# Changing a minibinder against a bacterial single-stranded DNA-binding protein

The target is a bacterial single-stranded DNA-binding protein.

Target sequence: MNNVNLIGYLGKDFEIGNTSSGKLYAKNSLAITKRWKNEKGNDESSTTWIPIVLFGKSAENASMYIKKGSQFACSGELSSSKYLDEAGNTRTILSVIVSKFYWLGKKDSKDTPQITQEPPKEPSVEYEHPTMNIESEEIPF

Starting binder sequence: SDVDEYDIYLPVDKEKGTLNVLAYKEVDRRPYFVHIPGIKGKTFEQLEALAKKYVKIVIEEDEKERREAAANQ

Here is the predicted structure of the unmutated complex.
């Protein structure tokens, strides 16, 4: 059995790519943060970063509507393969191939279990990443 | 395996001038990643050729490793 269920926050807008035939993928990193108080009573946290990949229609839908800092929930499988870095070294990499993602969010003023997503800016991980860089691309890759 | 059996995705990071190649074959469910810097001034054809070259290397190394692991079971 190989099944992973994750909920966390997206570290950036989805990185999107396609083949020459038009097949689509989307890639991101999912931040899963654990928080506690240490022995001195100070707040501490630890963040686990999980690489996620989506293909086809789910890649299109997720990348279109879910932005940097949004909460993201998904299920999929772990995949072990290789990463070749710029120094020519190969490394084992674990990623999650997402088979399904779930829309999150709910408003108390409605009895609807599902809500329309607003453009997100929920950084549990705050980077100086501007969310606008994506629209300035002039050619798709 | 033949690199032509893989779907090859070529997203460009224009700010960093890098290519983040993903190679994927759905039957295997193993995404291979290649990071290529210094792509400023290269044509799409040059980038695709470069990506295929490195993707072939990483796939062949992983397949060899997997064959050796299977032979030792």
């Amino acid at each position: 059995m190989n099944n992973v269920n994750l909920i966390g926050y997206l570290g950036k807008d989805f990185e999107i790519g396609n083949t020459s035939s038009g097949k689509l993928y989307a890639k991101n990193s999912l931040a899963i943060t654990k928080r506690w108080k240490n022995e001195k009573g100070n707040d501490e946290s630890s963040t686990t970063w999980i690489p996620i990949v989506l293909f086809g229609k789910s890649a299109e839908n997720a990348s279109m509507y879910i932005k940097k800092g949004s909460q993201f929930a998904c299920s999929g499988e772990l995949s072990s393969s290789k990463y070749l870095d710029e120094a020519g070294n190969t490394r084992t990499i674990l990623s999650v191939i997402v088979s399904k993602f779930y829309w999150l969010g709910k408003k108390d003023s409605k009895d609807t279990p599902q809500i329309t997503q607003e453009p997100p800016k929920e950084p549990s991980v705050e980077y100086e990443h501007p969310t606008m860089n994506i629209e300035s691309e002039e050619i798709p890759f | 395996s033949d690199v032509d059996e893989y779907d090859i995705y070529l997203p460009v990071d224009k700010e960093k001038g890098t290519l983040n190649v993903l190679a994927y074959k759905e039957v295997d469910r193993r995404p291979y990643f290649v990071h290529i810097p210094g792509i400023k001034g290269k044509t799409f054809e040059q980038l695709e050729a470069l990506a295929k070259k490195y993707v072939k290397i990483v796939i062949e190394e992983d397949e060899k490793e997997r064959r050796e692991a299977a032979a030792n079971q």

All structures and binding outcomes here are computed predictions, not laboratory measurements.

## 1. Asp62Asn

There is reason to expect that Asp62Asn binds about as well as the template, meaning the best design so far, here the starting binder. Asp62, in the binder's helix, rests against target Lys82, and asparagine keeps that contact. The negative charge seems dispensable, perhaps because binder Glu65 already forms a salt bridge with this lysine. The change is not kept.

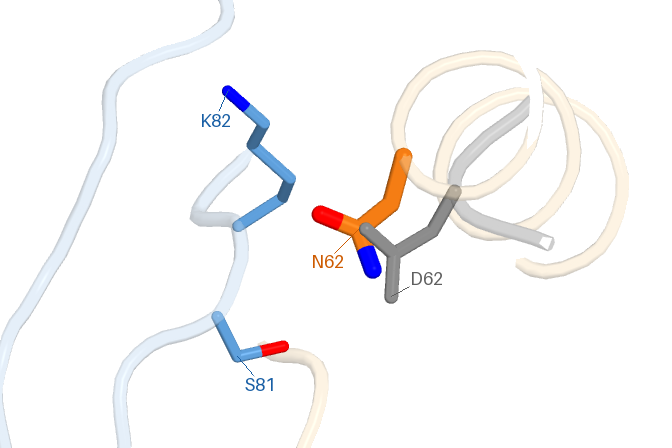
Asp62Asn near target Ser81 and Lys82, with the old side chain gray, the new one orange and target residues blue. Here and below, any dashes link polar atoms that lie close in one sampled model; only those that persist from model to model count as bonds in the text.

## 2. Phe33Leu/Pro37Asn

Phe33Leu/Pro37Asn is expected to lower affinity. Phe33, on the binder's third strand, lies against target Lys27, Val53, Tyr83 and Ile93, while its backbone hydrogen-bonds to Lys82 and Leu84. The smaller leucine keeps those bonds but otherwise reaches only Tyr83.

Further along the strand, Asn37 gives up proline's contact with target Glu86, and binder His35 loses its backbone bond to Leu84. The end of the strand may be loosening, but either change could be responsible. Neither is kept.

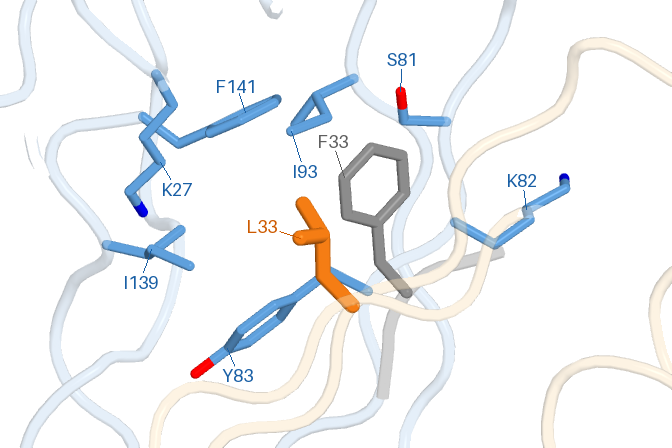
Phe33Leu among target residues including Lys27, Tyr83 and Ile93.

## 3. Asp7Gly/Pro37Ile

The binder bearing Asp7Gly/Pro37Ile is predicted to fall far short of the template and is dropped. Asp7, on the first strand, forms a salt bridge with target Lys23, which glycine cannot do. Isoleucine removes the proline ring that touches Glu86. The mutant has no reliable modelled placement, so there are no new contacts to show which change matters.

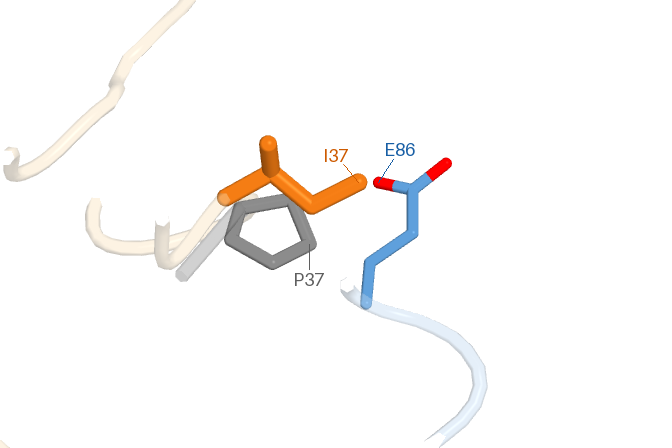
Pro37Ile near target Glu86, with the mutant laid onto the template's pose.

## 4. His35Phe

Modelling His35Phe suggests essentially unchanged binding. His35, on the third strand, touches target Glu86 and makes a backbone hydrogen bond with Leu84. Phenylalanine preserves both and also leans on Tyr83. A nonpolar ring evidently fits, as makes sense where the hydrogen bond needs only the main chain. The template stays as it is.

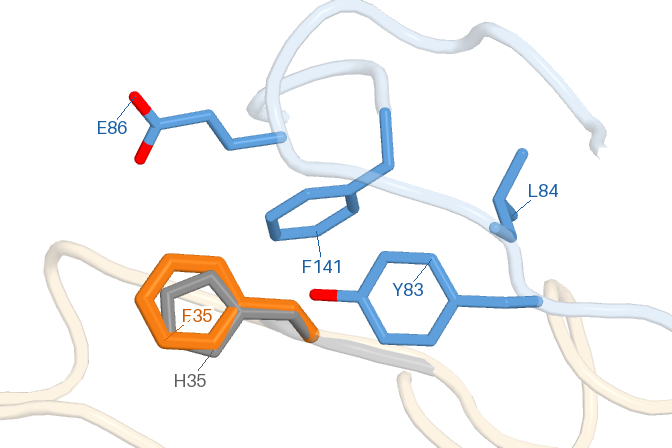
His35Phe beside target Tyr83, Leu84 and Glu86, with the old binder laid onto the new pose.

## 5. Lys14Arg

With Lys14Arg, the binder's predicted hold is neither tighter nor looser. This loop position makes no lasting contact with the target as either residue, and the positive charge is conserved. The change is not carried forward.

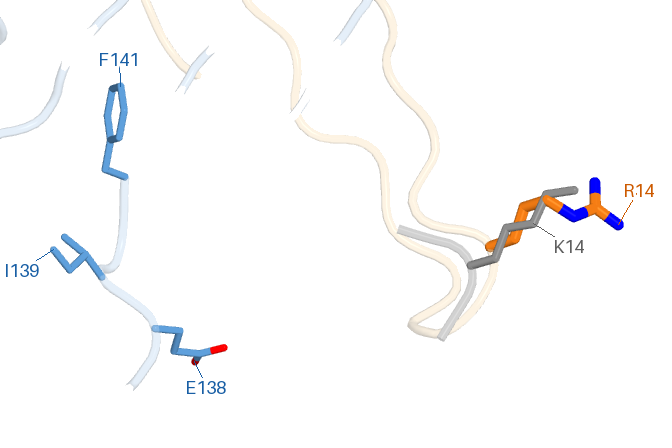
Lys14Arg with target Glu138, Ile139 and Phe141.

## 6. Pro31Val/Tyr54Met

There is reason to expect that Pro31Val/Tyr54Met weakens binding, so the template stands. Pro31, in the loop before the third strand, touches target Ile97 and hydrogen-bonds through its backbone to Ser81. Valine does the same, and in the helix Met54 meets target Leu84 just as tyrosine does.

The losses lie elsewhere: binder Tyr9, Tyr24 and Tyr32 lose touch with target Gly17, Ile97 and Ser81, respectively. Proline's rigidity or tyrosine's bulk may help seat the binder, but this mutant cannot separate the two.

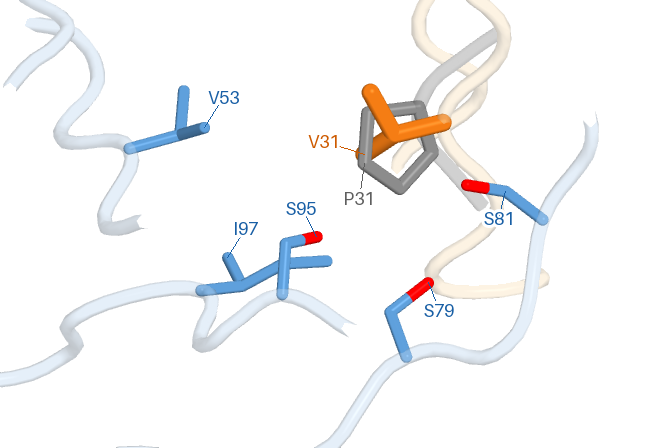
Pro31Val near target Ser79, Ser81 and Ile97.

## 7. Asp7Glu/Arg29Gly

Asp7Glu/Arg29Gly is expected to lower affinity sharply and is discarded. In the template, the loop residue Arg29 lies against target Glu77 and Ile97, forms a salt bridge with Glu77 and makes a backbone hydrogen bond to Ser79. Glycine removes that side chain and makes the loop more flexible, whereas Glu7 keeps the charge that pairs with target Lys23. Chemistry therefore points toward position 29, though no trustworthy complex emerges to check this.

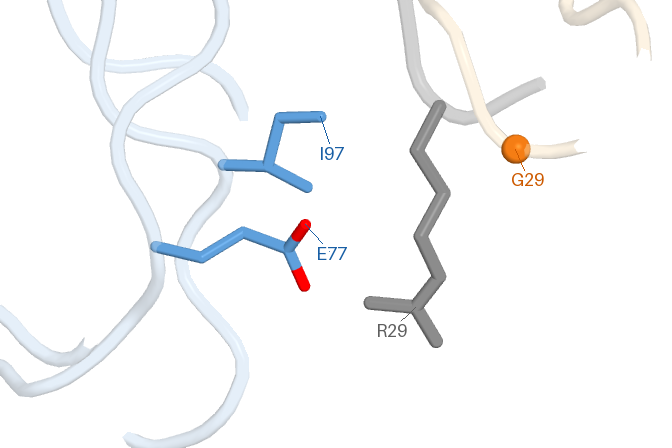
Arg29Gly near target Glu77 and Ile97, with the mutant laid onto the template's pose.

## 8. Tyr9Glu/Val34Ile

The binder bearing Tyr9Glu/Val34Ile is predicted to do far worse than the template, and its position on the target is uncertain. Tyr9, on the first strand, spreads across target Gly17, Asn18, Thr19, Lys23, Leu24, Tyr25 and Phe55. Glutamate would put a charge on this partly hydrophobic surface and cover less of it. That seems more disruptive than enlarging Val34, which touches target Leu84, but neither change is tested alone. Both are dropped.

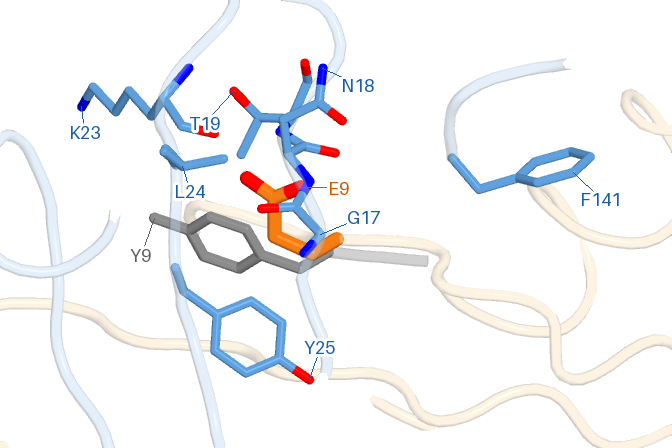
Tyr9Glu near target Gly17, Thr19, Lys23 and Tyr25, with the mutant laid onto the template's pose.

## 9. Arg29Gly/Val58Ala

Modelling Arg29Gly/Val58Ala suggests much poorer binding, with no dependable placement, and the template is retained. Glycine again rules out the salt bridge to target Glu77. Alanine shortens Val58, which sits in the helix against target Lys82 and Leu84. Arg29Gly has now accompanied large predicted losses with different partners, which strengthens the suspicion without isolating it.

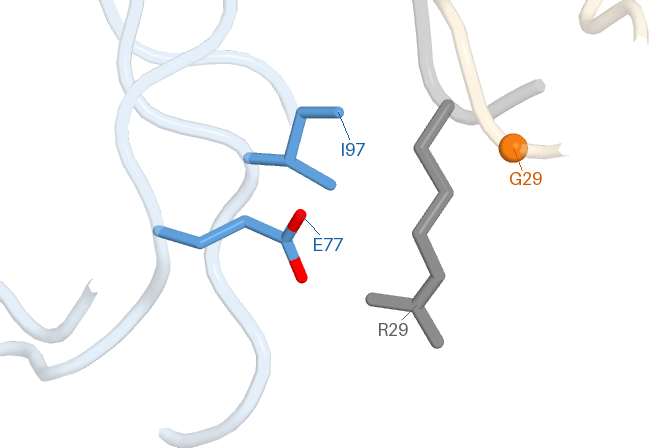
Arg29Gly beside target Glu77 and Ile97, with the mutant laid onto the template's pose.

## 10. Asp7Gln/Arg29Val

With Asp7Gln/Arg29Val, the predicted hold is much looser, and the mutant is set aside. Both replacements are neutral, so neither can maintain the salt bridges to target Lys23 and Glu77. No convincing complex is modelled. Valine at position 29 does not rescue this mutant, consistent with a need for arginine's reach and charge, although position 7 may contribute.

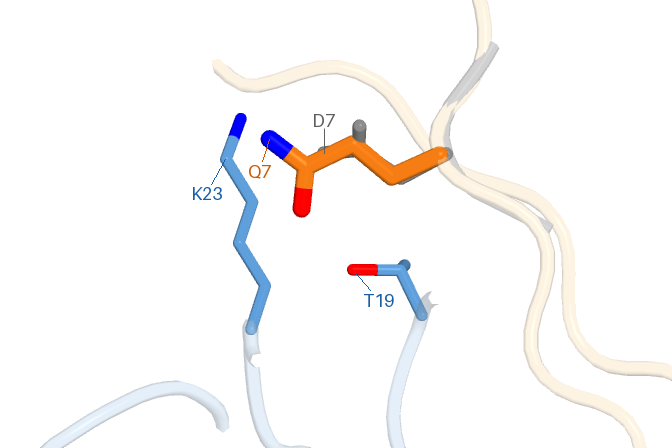
Asp7Gln near target Thr19 and Lys23, with the mutant laid onto the template's pose.

## 11. Tyr9Met

There is reason to expect that Tyr9Met leaves binding about the same, and it is not adopted. Of tyrosine's broad footprint, methionine keeps only target Thr19 and Tyr25. Binder Asp7 also loses its salt bridge to Lys23, but binder Glu26 takes it over.

A flexible hydrophobic side chain thus seems sufficient here, perhaps helped by that compensation. If glutamate caused the predicted loss in mutant 8, its charge is a likelier reason than the missing ring.

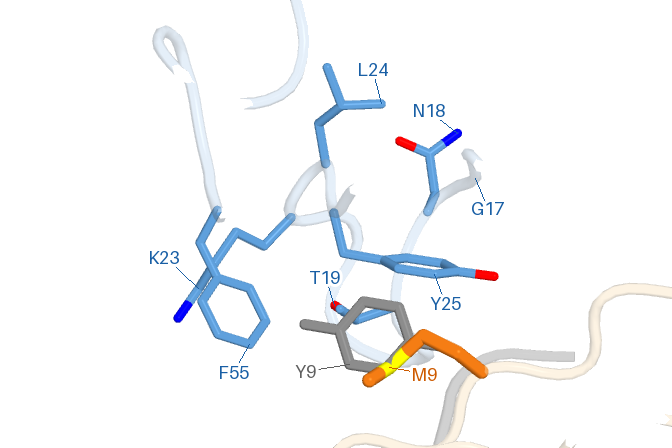
Tyr9Met among target residues including Thr19, Lys23, Tyr25 and Phe55.

## 12. Tyr32Met

Tyr32Met is expected to leave affinity intact. Tyr32, on the third strand, rests on target Ser81 and Lys82, whereas methionine only grazes Lys82. New hydrogen bonds from binder Arg30 to the target Ser80 backbone and from binder His35 to target Tyr83 may offset this, or the ring may simply contribute little. The template is unchanged.

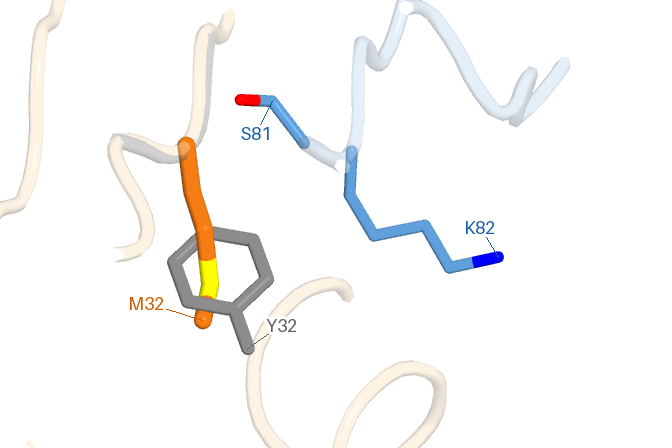
Tyr32Met beside target Ser81 and Lys82.

## 13. Lys53Arg

The binder bearing Lys53Arg is predicted to outperform the template and becomes the new one. Neither residue at this helix position makes a persistent contact with the target. Elsewhere, binder Val12 gains packing and a backbone hydrogen bond with target Ile16, while binder Pro11 leaves Tyr25. The effect may be indirect, but the contacts do not explain how arginine produces it.

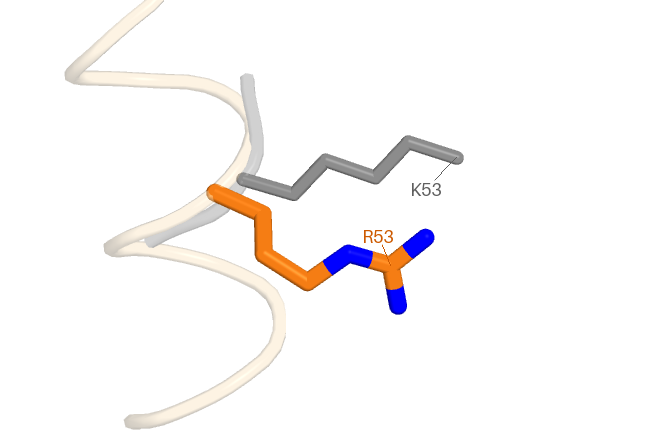
Lys53Arg, with no target residue close enough to be drawn.

## 14. Pro11Gly/His35Phe

Modelling Pro11Gly/His35Phe suggests better binding, and both changes join Arg53 in the template. On the first strand, Gly11 only brushes target Ile16 and Gly17, as proline does. Phe35 retains histidine's backbone bond to Leu84 and contact with Glu86, though not its contact with Tyr83. Binder Val12 loses its new contacts with Ile16, and binder Asn20 its hydrogen bond to target Glu15.

These contacts do not account for the gain. His35Phe alone is neutral in the starting binder, hinting that glycine lets the first strand settle better, but the combination may be what counts.

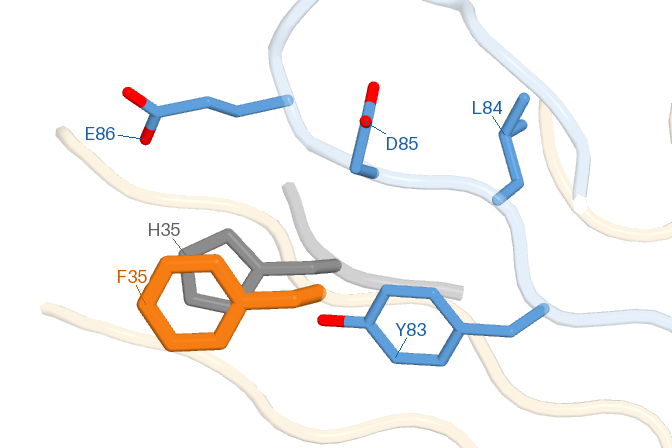
His35Phe alongside target Tyr83, Leu84, Asp85 and Glu86.

## 15. Tyr54Leu

With Tyr54Leu, the predicted hold stays about the same, and the change is not kept. Leucine meets target Leu84 from the helix just as tyrosine does, so a hydrophobic side chain seems enough. This shifts suspicion in mutant 6 toward Pro31Val, although both the replacement and the template differ.

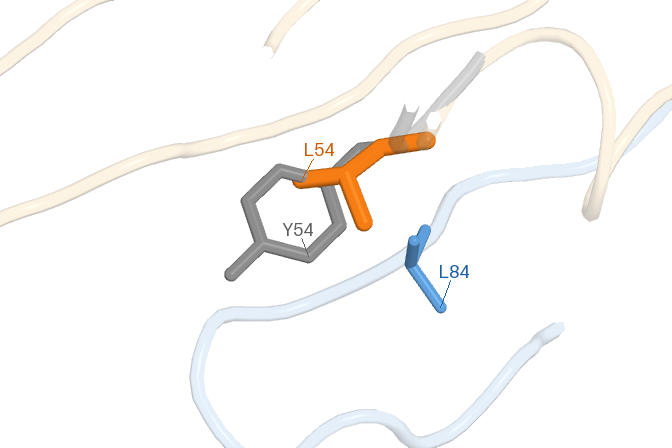
Tyr54Leu beside target Leu84.

## 16. Arg30Tyr

There is reason to expect that Arg30Tyr weakens binding, so arginine stays. Arg30, in the loop, only skims target Ser79, Ser80 and Ser81, whereas tyrosine settles against Ser80 and Ser81. However, binder Tyr32 loses contact with Ser81, and binder Glu61 loses its hydrogen bond and packing with target Thr90. A bulky ring on this polar patch may displace more useful contacts than it adds.

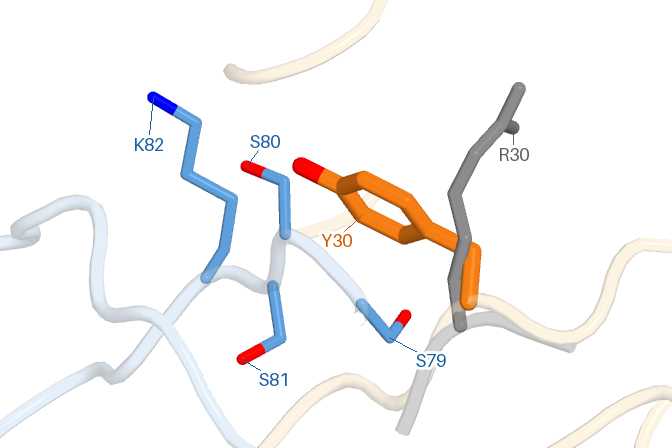
Arg30Tyr near target Ser79, Ser80, Ser81 and Lys82.

## 17. Phe33Leu/Val34Ala

Phe33Leu/Val34Ala is expected to leave affinity about where it is, and is not adopted. Leu33 keeps target Lys27 and Tyr83 but loses Val53 and Ile93, and Ala34 hardly reaches Leu84. The backbone bonds from position 33 to Lys82 and Leu84 survive, suggesting that strand pairing matters more here than side-chain size. This also casts doubt on leucine as the cause of the predicted loss in mutant 2.

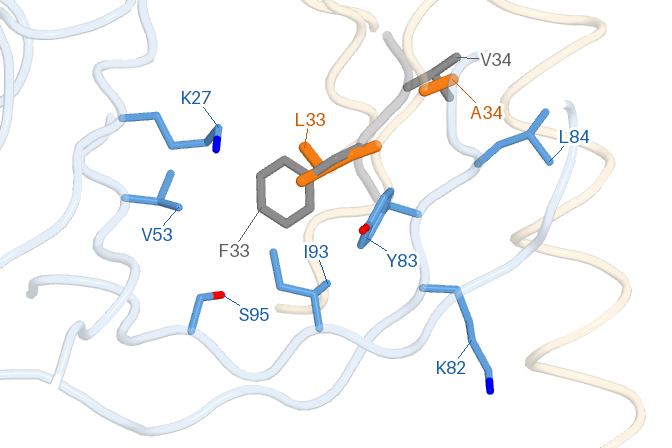
Phe33Leu/Val34Ala among target residues including Lys27, Val53, Tyr83, Leu84 and Ile93.

## 18. Pro37Asn

The binder bearing Pro37Asn is predicted to fall far below the template and is rejected. Proline touches target Glu86. Asparagine instead packs and hydrogen-bonds with Tyr83 and makes a backbone bond to Leu84, the partner of Phe35 in the template. The binder shifts, and its Arg29 loses the salt bridge to target Glu77.

Proline has no backbone NH to donate, so it may discourage alternative strand pairings. Such a role would also fit mutants 2 and 3, which both replace it.

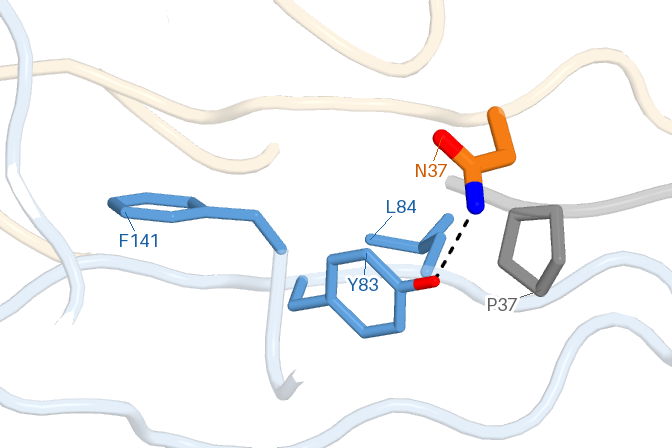
Pro37Asn near target Tyr83 and Leu84, with the old binder laid onto the new pose.

## What the predictions favor for this target

The best design is mutant 14, carrying Pro11Gly/His35Phe/Lys53Arg. It is predicted to bind far better than the starting binder, with a confidently modelled interface.

Final binder sequence: SDVDEYDIYLGVDKEKGTLNVLAYKEVDRRPYFVFIPGIKGKTFEQLEALAKRYVKIVIEEDEKERREAAANQ

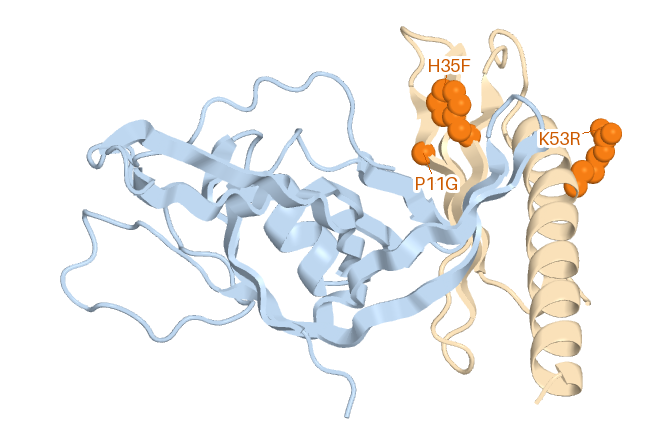
The final complex, with the target pale blue, the binder pale orange and side chains that differ from the start as orange spheres.

The predictions favor a binder that pairs with the target's strands. Binder positions 33 and 35 bond to the backbone of target Lys82 and Leu84, and in the final design Leu10 pairs with target Asn18. Gly11, Phe35 and Arg53 are favored together, although their own contacts do not explain why.

Hydrophobic side chains suit the packing sites: tyrosine or methionine at binder position 9 against target Thr19 and Tyr25, phenylalanine or leucine at 33 against Tyr83, and tyrosine or leucine at 54 against Leu84. The predictions also favor keeping Pro37, Arg29 opposite target Glu77 and, less certainly, Pro31 and an acidic partner for target Lys23.

The clearest changes to avoid are asparagine at 37 and tyrosine at 30, each predicted to weaken binding on its own. Removing Arg29 or putting glutamate at 9 also looks risky, though that evidence comes only from paired changes.